Editing a nanobody against a Neisseriaceae N-acetyltransferase domain protein

The target was an N-acetyltransferase domain-containing protein from Neisseriaceae, and the sequence used may be just one domain of it. The site combined a strand near the N-terminus with neighbouring helices that carry both hydrophobic and charged side chains. All structures and outcomes here were computed, with nothing measured in an experiment.

Target sequence: MSEKIILPVLSLGGVRLEPLDVHHETGLREAVCDGEVWKLGVTSAPHPDRVADYIGTALATRLAFAVVDEEAGRVVGTTAYYHFEPQIPRLDIGFTWYAASARRTRINTCCKIMLLDSAFDVLACRCVGWRTDILNLASQRAIERLGAEKDGVLRMHMLRKDGSVRDTVVYSMLREDWCKNREILTGRLAGYGVQV

Starting nanobody, numbered sequentially rather than by an antibody scheme: QVQLVESGGGLVQAGGSLRLSCAASGYTSSIKYMGWYRQAPGKERELVAGIILDIGMTYYADSVKGRFTISRDNAKNTVYLQMNSLKPEDTAVYYCAAGGRRLPRPEYWGQGTQVTVSS

In silico complex, binder last:
Amino acid sequence: MSEKIILPVLSLGGVRLEPLDVHHETGLREAVCDGEVWKLGVTSAPHPDRVADYIGTALATRLAFAVVDEEAGRVVGTTAYYHFEPQIPRLDIGFTWYAASARRTRINTCCKIMLLDSAFDVLACRCVGWRTDILNLASQRAIERLGAEKDGVLRMHMLRKDGSVRDTVVYSMLREDWCKNREILTGRLAGYGVQV
Amino acid sequence: QVQLVESGGGLVQAGGSLRLSCAASGYTSSIKYMGWYRQAPGKERELVAGIILDIGMTYYADSVKGRFTISRDNAKNTVYLQMNSLKPEDTAVYYCAAGGRRLPRPEYWGQGTQVTVSS
């Protein structure tokens, strides 16, 4: 009998990550409508009418969180761990999207710190990975700003929703890199006015 | 090297509140994590809440989310566990724990304080 990983509730800087559940449906629908996030071609964000199905798929296939802005009192997005390989151990972070109003705020930085501290320090991962579409330049720059290394490109990796074929850029960060990169990220919180 | 002293346990009615405190003394510059574990009779000790002292990142067991809040006062080397909406199943000995890594891997334990929630 395999044991399932039970995700914790994490909080930092007025941002909470809590395990995704069916009760987040209304909040995620509101979040995806903030800036019509589902219309961005390279995101995983669902159409508002498909949020319930999106949650069902997330619960079946990955270790997903709802992202809650505690100051605004609302769900502002979602993120997940996936591809957990317990024998290494390692995992990937992805399926991340935010309401437009939550972008360019402390939200993403807080989430990255919480997810990486948890992955490296709680789950004892030796490596964390990211995968993103070669056309998603914003995602690539964001991952590189974390201090992740580009491992390569998977050619003709998968289909996009429009039927075109996606090349996927692969990144990683090792546990020994996290201490330095963590200092950089926590310094960015001061730029958002987050007291630590 | 590091000593942890808990206080604030006791008997409370279901639905009530308690606040636990844990003061750390000794070589406290070596600790980076403090937290609370609990152990009910016949069960294994389980993590309830934790806090990473340098940035205030917190962990909660799903069973206590929304009801319990961990906080810190770094000037006093003290962490608190505010326990609201208590249920009989929260009855346990609560242990303060601390460690020198950011991981919730305790190296130091307190003596424990009993929390009893009556129906």

In the starting model, the binder's T58 and Y60 made backbone hydrogen bonds with target strand residues S11 and V9. In CDR2, D54 formed a salt bridge with target R182, while I55, M57 and Y59 supplied hydrophobic contact. From CDR3, R102 paired with target D117 and D121, and L103 and P104 rested against target V122. Each variant was compared with the parent, meaning the best design up to that point.

I52V with D54R made a far poorer predicted binder, and the complex could not be modelled with confidence. In CDR2, I52 had only grazed target R182, but D54 had formed a salt bridge with it. Putting arginine opposite arginine probably turned attraction into repulsion, although the edits were not tested apart.

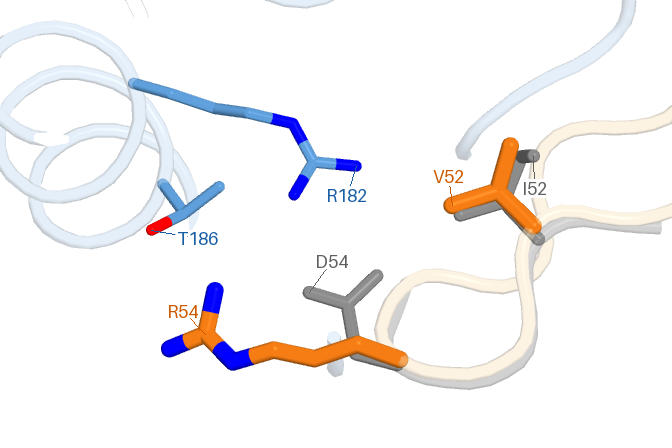
D54R and I52V near target R182 and T186, with old side chains gray, new ones orange and target residues blue. These views use one predicted model apiece and draw its polar contacts as dashes; the text counts only contacts that most of the models share.

T58K gave a far better predicted binder and became the parent. Lysine kept threonine's backbone hydrogen bond to target S11, and elsewhere L103 loosened its contact with target D121. Neither observation explains such a large gain.

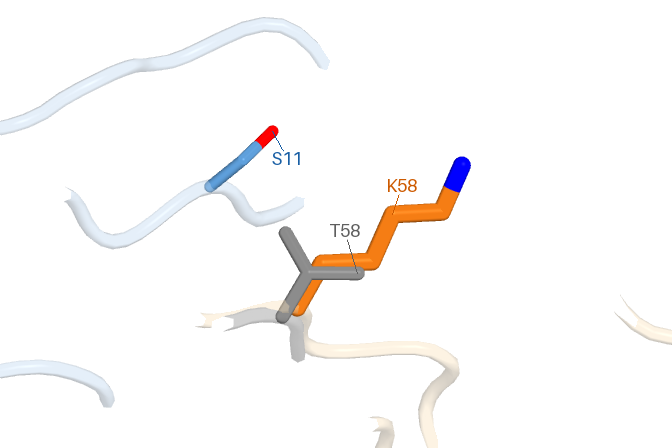
T58K beside target S11.

Combining D54T and R101Y produced a much poorer predicted binder with no reliable placement. R101, in CDR3, had made no consistent target contact, whereas D54 had paired with target R182. Neutral threonine cannot form that salt bridge, making it the likelier culprit, but the new tyrosine may also have interfered.

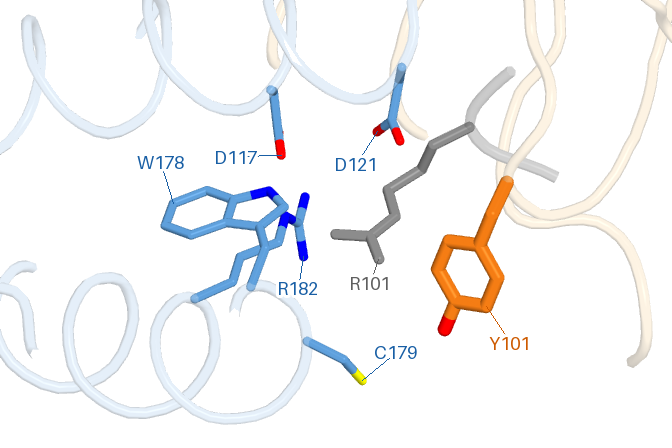
R101Y overlaid on the parent's pose, with target D117, D121, W178, C179 and R182.

With I55W, the nanobody was a far poorer predicted binder. The isoleucine had nestled against target L12, T186 and V196, and the variant had no dependable pose. Tryptophan is also hydrophobic, so its large, rigid ring system was probably the problem.

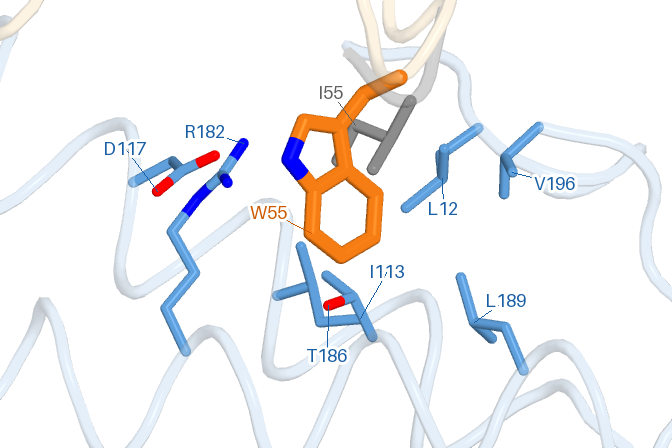
I55W overlaid on the parent's pose, with target L12, I113, D117, R182, T186, L189 and V196.

The pair I55L and K58L was also a much poorer predicted binder, with an uncertain binding mode. Leucine matches isoleucine in size but branches farther from the backbone, which could alter the fit against target L12, T186 and V196. At 58, it replaced a flexible, charged side chain beside target S11 with a greasy one. Either could have been responsible.

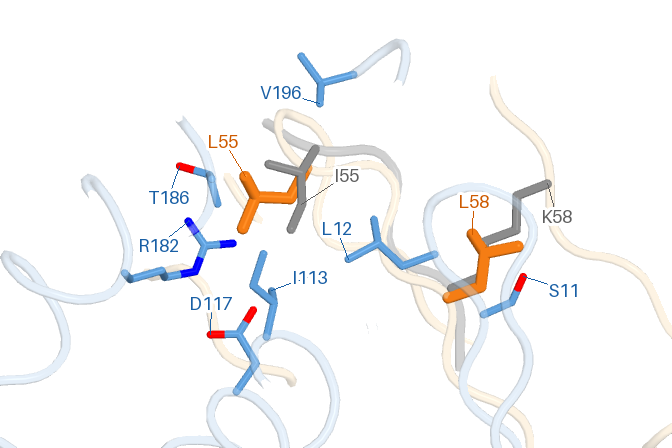
I55L and K58L overlaid on the parent's pose, with target S11, L12, I113, D117, R182, T186 and V196.

G99A together with L103Q yielded a better predicted binder, and both CDR3 edits were carried forward. Position 99 had no steady target contact before or after. L103 had brushed target D121 and V122, while glutamine brushed only D121, and framework K65 gained a salt bridge with target E18. Alanine may have stiffened the loop, or glutamine may have suited the acidic neighbour, but neither edit can take the credit alone.

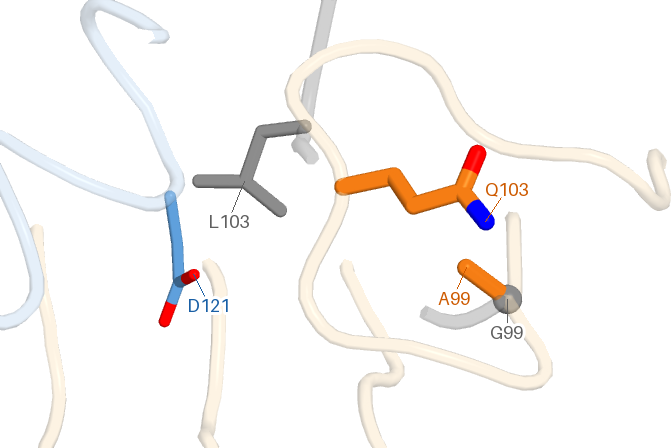
L103Q and G99A, with the old binder overlaid on the new pose and target D121 drawn.

R101K was about as good a predicted binder as the parent and was not kept. Neither side chain engaged the target consistently, and the charge was conserved. The salt bridge between binder K65 and target E18 disappeared at no evident cost, suggesting that it contributed little.

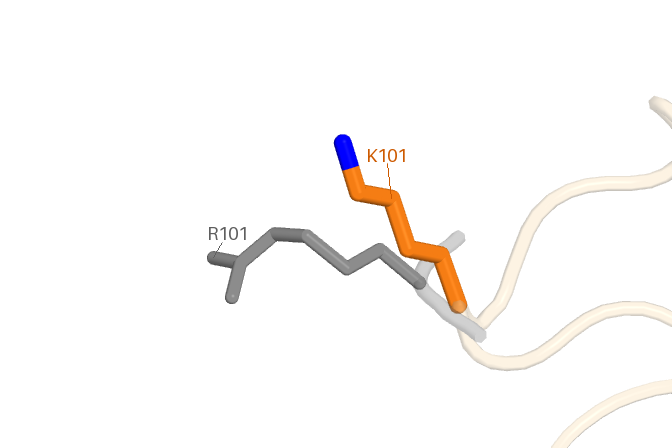
R101K, with no target residue close enough to be drawn.

M57L made a better predicted binder and joined the parent. Methionine had lain against target L10, M114 and D117, and leucine retained M114 and D117. The gain therefore did not come from reaching more residues. A shorter, less flexible hydrophobic side chain may simply have settled more neatly against the helix.

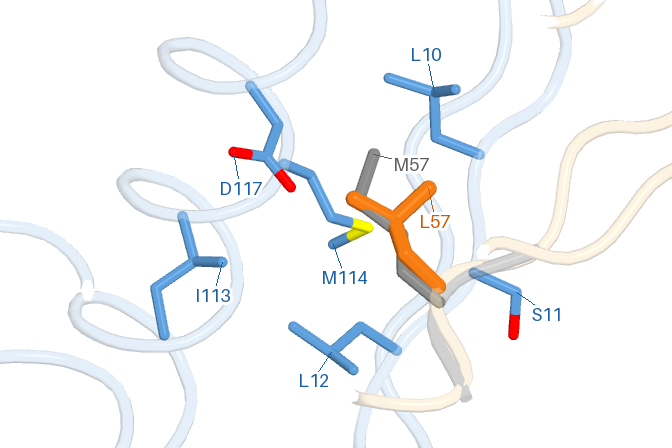
M57L among target L10, S11, L12, I113, M114 and D117.

Introducing L57W and K58T gave a far poorer predicted binder that could not be docked convincingly. Tryptophan may have crowded target M114 and D117, where leucine had fitted. Threonine also undid the earlier favorable edit at 58, where lysine now lay against target S11 as well as bonding to its backbone. Both edits were plausible causes.

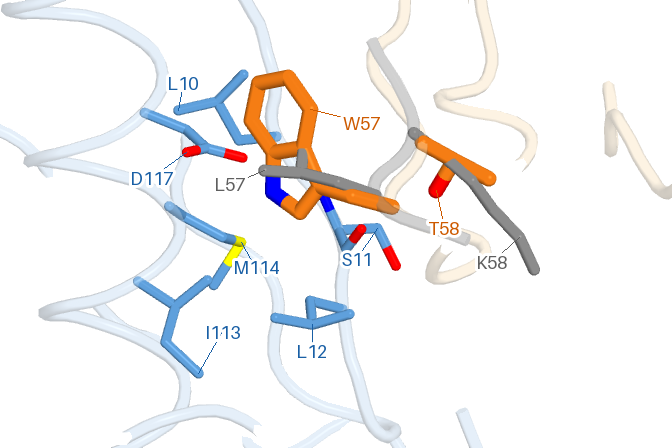
L57W and K58T overlaid on the parent's pose, with target L10, S11, L12, I113, M114 and D117.

I55Y was a much poorer predicted binder, again without a trustworthy pose. In this parent, I55 sat against target R182 and T186. Tyrosine's hydroxyl might seem suited to those polar neighbours, but taken with tryptophan, the result suggested too little room for an aromatic ring.

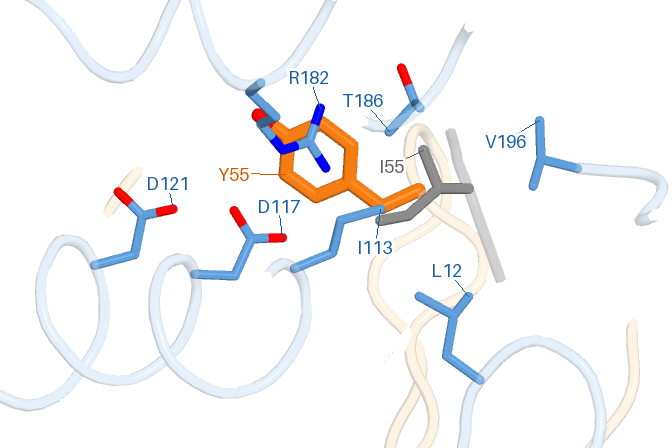
I55Y overlaid on the parent's pose, with target L12, I113, D117, D121, R182, T186 and V196.

Q103M turned out a far poorer predicted binder. Glutamine had only skimmed target D121 and V122. Methionine pressed against D121, and the neighbouring binder residue R102 lost its salt bridge to that aspartate, so a nonpolar contact seems to have displaced a more useful charged one. Leucine at 103 had coexisted with that bridge, so hydrophobicity alone was not the explanation.

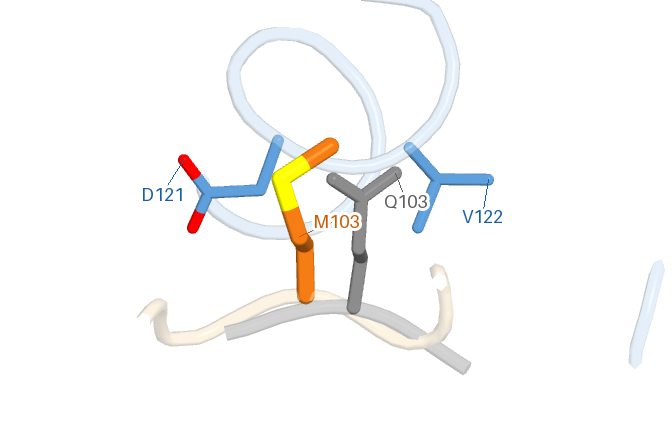
Q103M beside target D121 and V122.

I55L paired with P104E resulted in a much poorer predicted binder whose position was unresolved. Leucine changed the shape presented to target R182 and T186. Glutamate replaced a rigid proline that had rested on target V122, putting negative charge near a hydrophobic residue and the acidic D121. Since I55L never appeared alone, its share of the loss remained unknown.

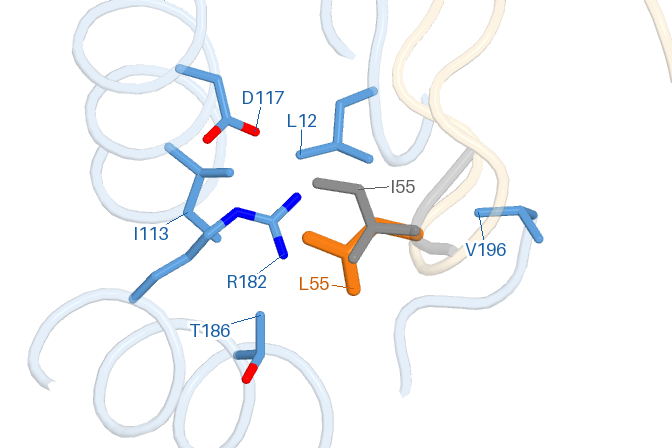
I55L among target L12, I113, D117, R182, T186 and V196.

For K58W, the result was a far poorer predicted binder with no credible pose. Lysine had bonded to the backbone of target S11 and lain against that residue. Tryptophan has the same backbone groups, so its bulk presumably hindered the strands from pairing.

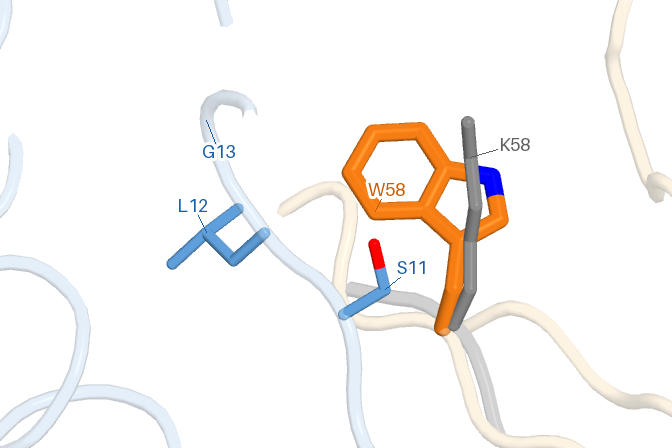
K58W overlaid on the parent's pose, with target S11, L12 and G13.

I55F plus R102H made a much poorer predicted binder, and its placement was unreliable. Phenylalanine brought another ring to the spot beside target R182 and T186. Histidine, shorter and mostly neutral, was unlikely to maintain arginine's salt bridge with target D121. The two effects could not be separated.

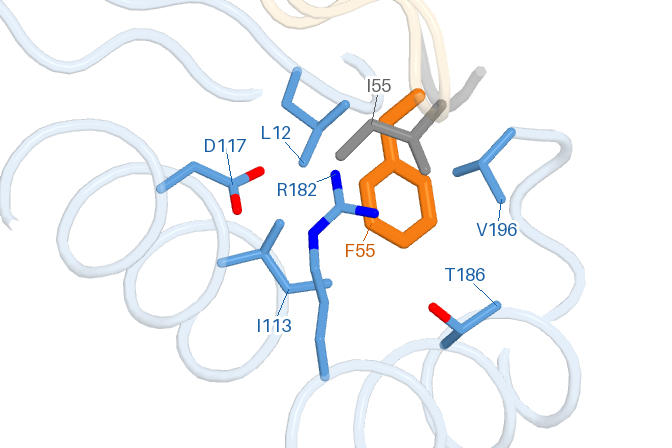
I55F among target L12, I113, D117, R182, T186 and V196.

R102W on its own was a far poorer predicted binder. Arginine had paired with target D121 and lain against target R182 despite their like charges. Tryptophan made only glancing contact with D121, and binder P104 came away from target V122. Binder R101 picked up a salt bridge with D121, but this did not compensate, which suggested that the position of the charge mattered.

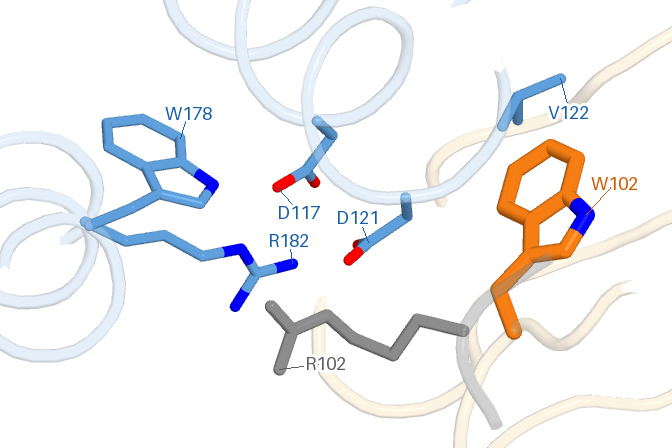
R102W with target D117, D121, V122, W178 and R182.

G56P and R102Y together gave a much poorer predicted binder with no settled pose. G56, in CDR2, had lightly touched target S11 and L12, and proline could have distorted the turn by restricting its backbone. Tyrosine removed the charge that had paired with target D121. Either edit may have been enough.

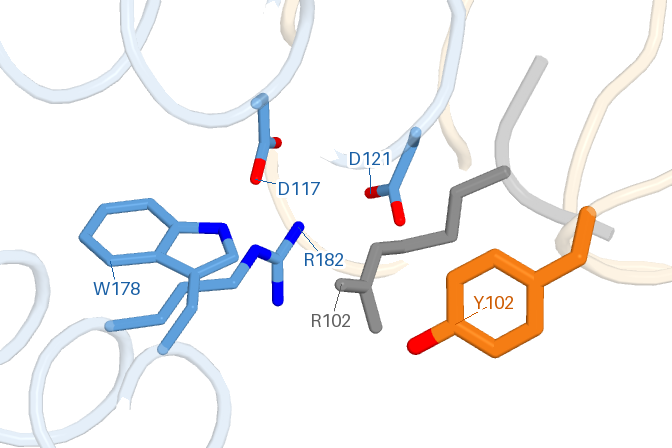
R102Y overlaid on the parent's pose, with target D117, D121, W178 and R182.

As a predicted binder, K58Q was roughly level with the parent, and lysine stayed. Glutamine preserved both the backbone hydrogen bond and the close contact with target S11. Positive charge therefore seemed unnecessary here. What lysine and glutamine share, and threonine, leucine and tryptophan lack, is a long, flexible chain with a polar tip.

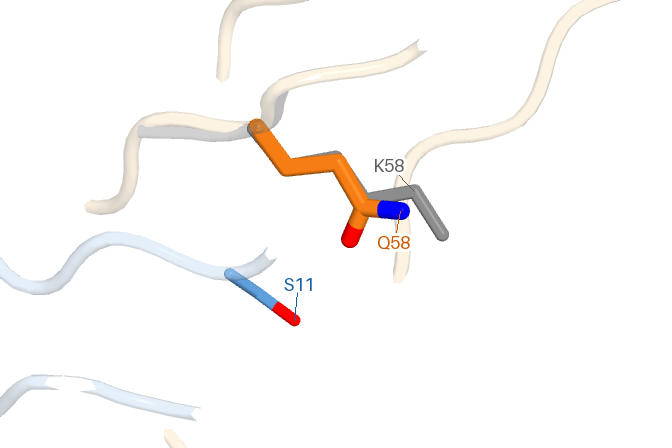
K58Q beside target S11.

L57Y was a far poorer predicted binder and could not be placed with confidence. Leucine had rested against target M114 and D117, where tyrosine's ring was probably too large. This isolated edit supported the crowding suspected with tryptophan at the same position.

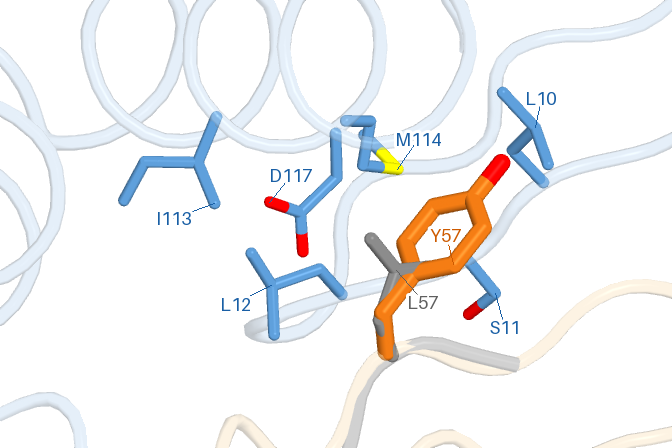
L57Y overlaid on the parent's pose, with target L10, S11, L12, I113, M114 and D117.

The best design overall carried M57L, T58K, G99A and L103Q. It was a far better predicted binder than the starting nanobody, and its interface was modelled with confidence.

Final sequence: QVQLVESGGGLVQAGGSLRLSCAASGYTSSIKYMGWYRQAPGKERELVAGIILDIGLKYYADSVKGRFTISRDNAKNTVYLQMNSLKPEDTAVYYCAAAGRRQPRPEYWGQGTQVTVSS

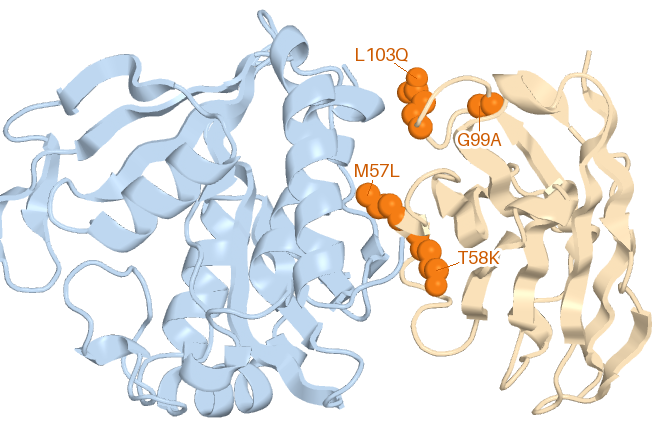
The whole final complex, with the target pale blue, the binder pale orange and side chains that differ from the start as orange spheres.

For this target, the predictions favored a binder that paired its backbone with the target strand, through position 58 to S11 and Y60 to V9, with lysine or glutamine at 58. They favored compact aliphatic side chains nearby, namely I55 against target R182 and T186, and L57 against target M114 and D117. Binder Y59 covered target P8, L10 and V122, and P104 also met V122, though neither binder residue was edited alone.

The preferred charges were arginine at 102 facing target D121 and, on less direct evidence, aspartate at 54 facing target R182. Glutamine at 103 was preferred to methionine, while the bridge from binder K65 to target E18 looked dispensable. The things to avoid, by these predictions, were aromatic rings at 55, 57, 58 and 102, and edits that removed or disturbed the salt bridges to target D121 and R182.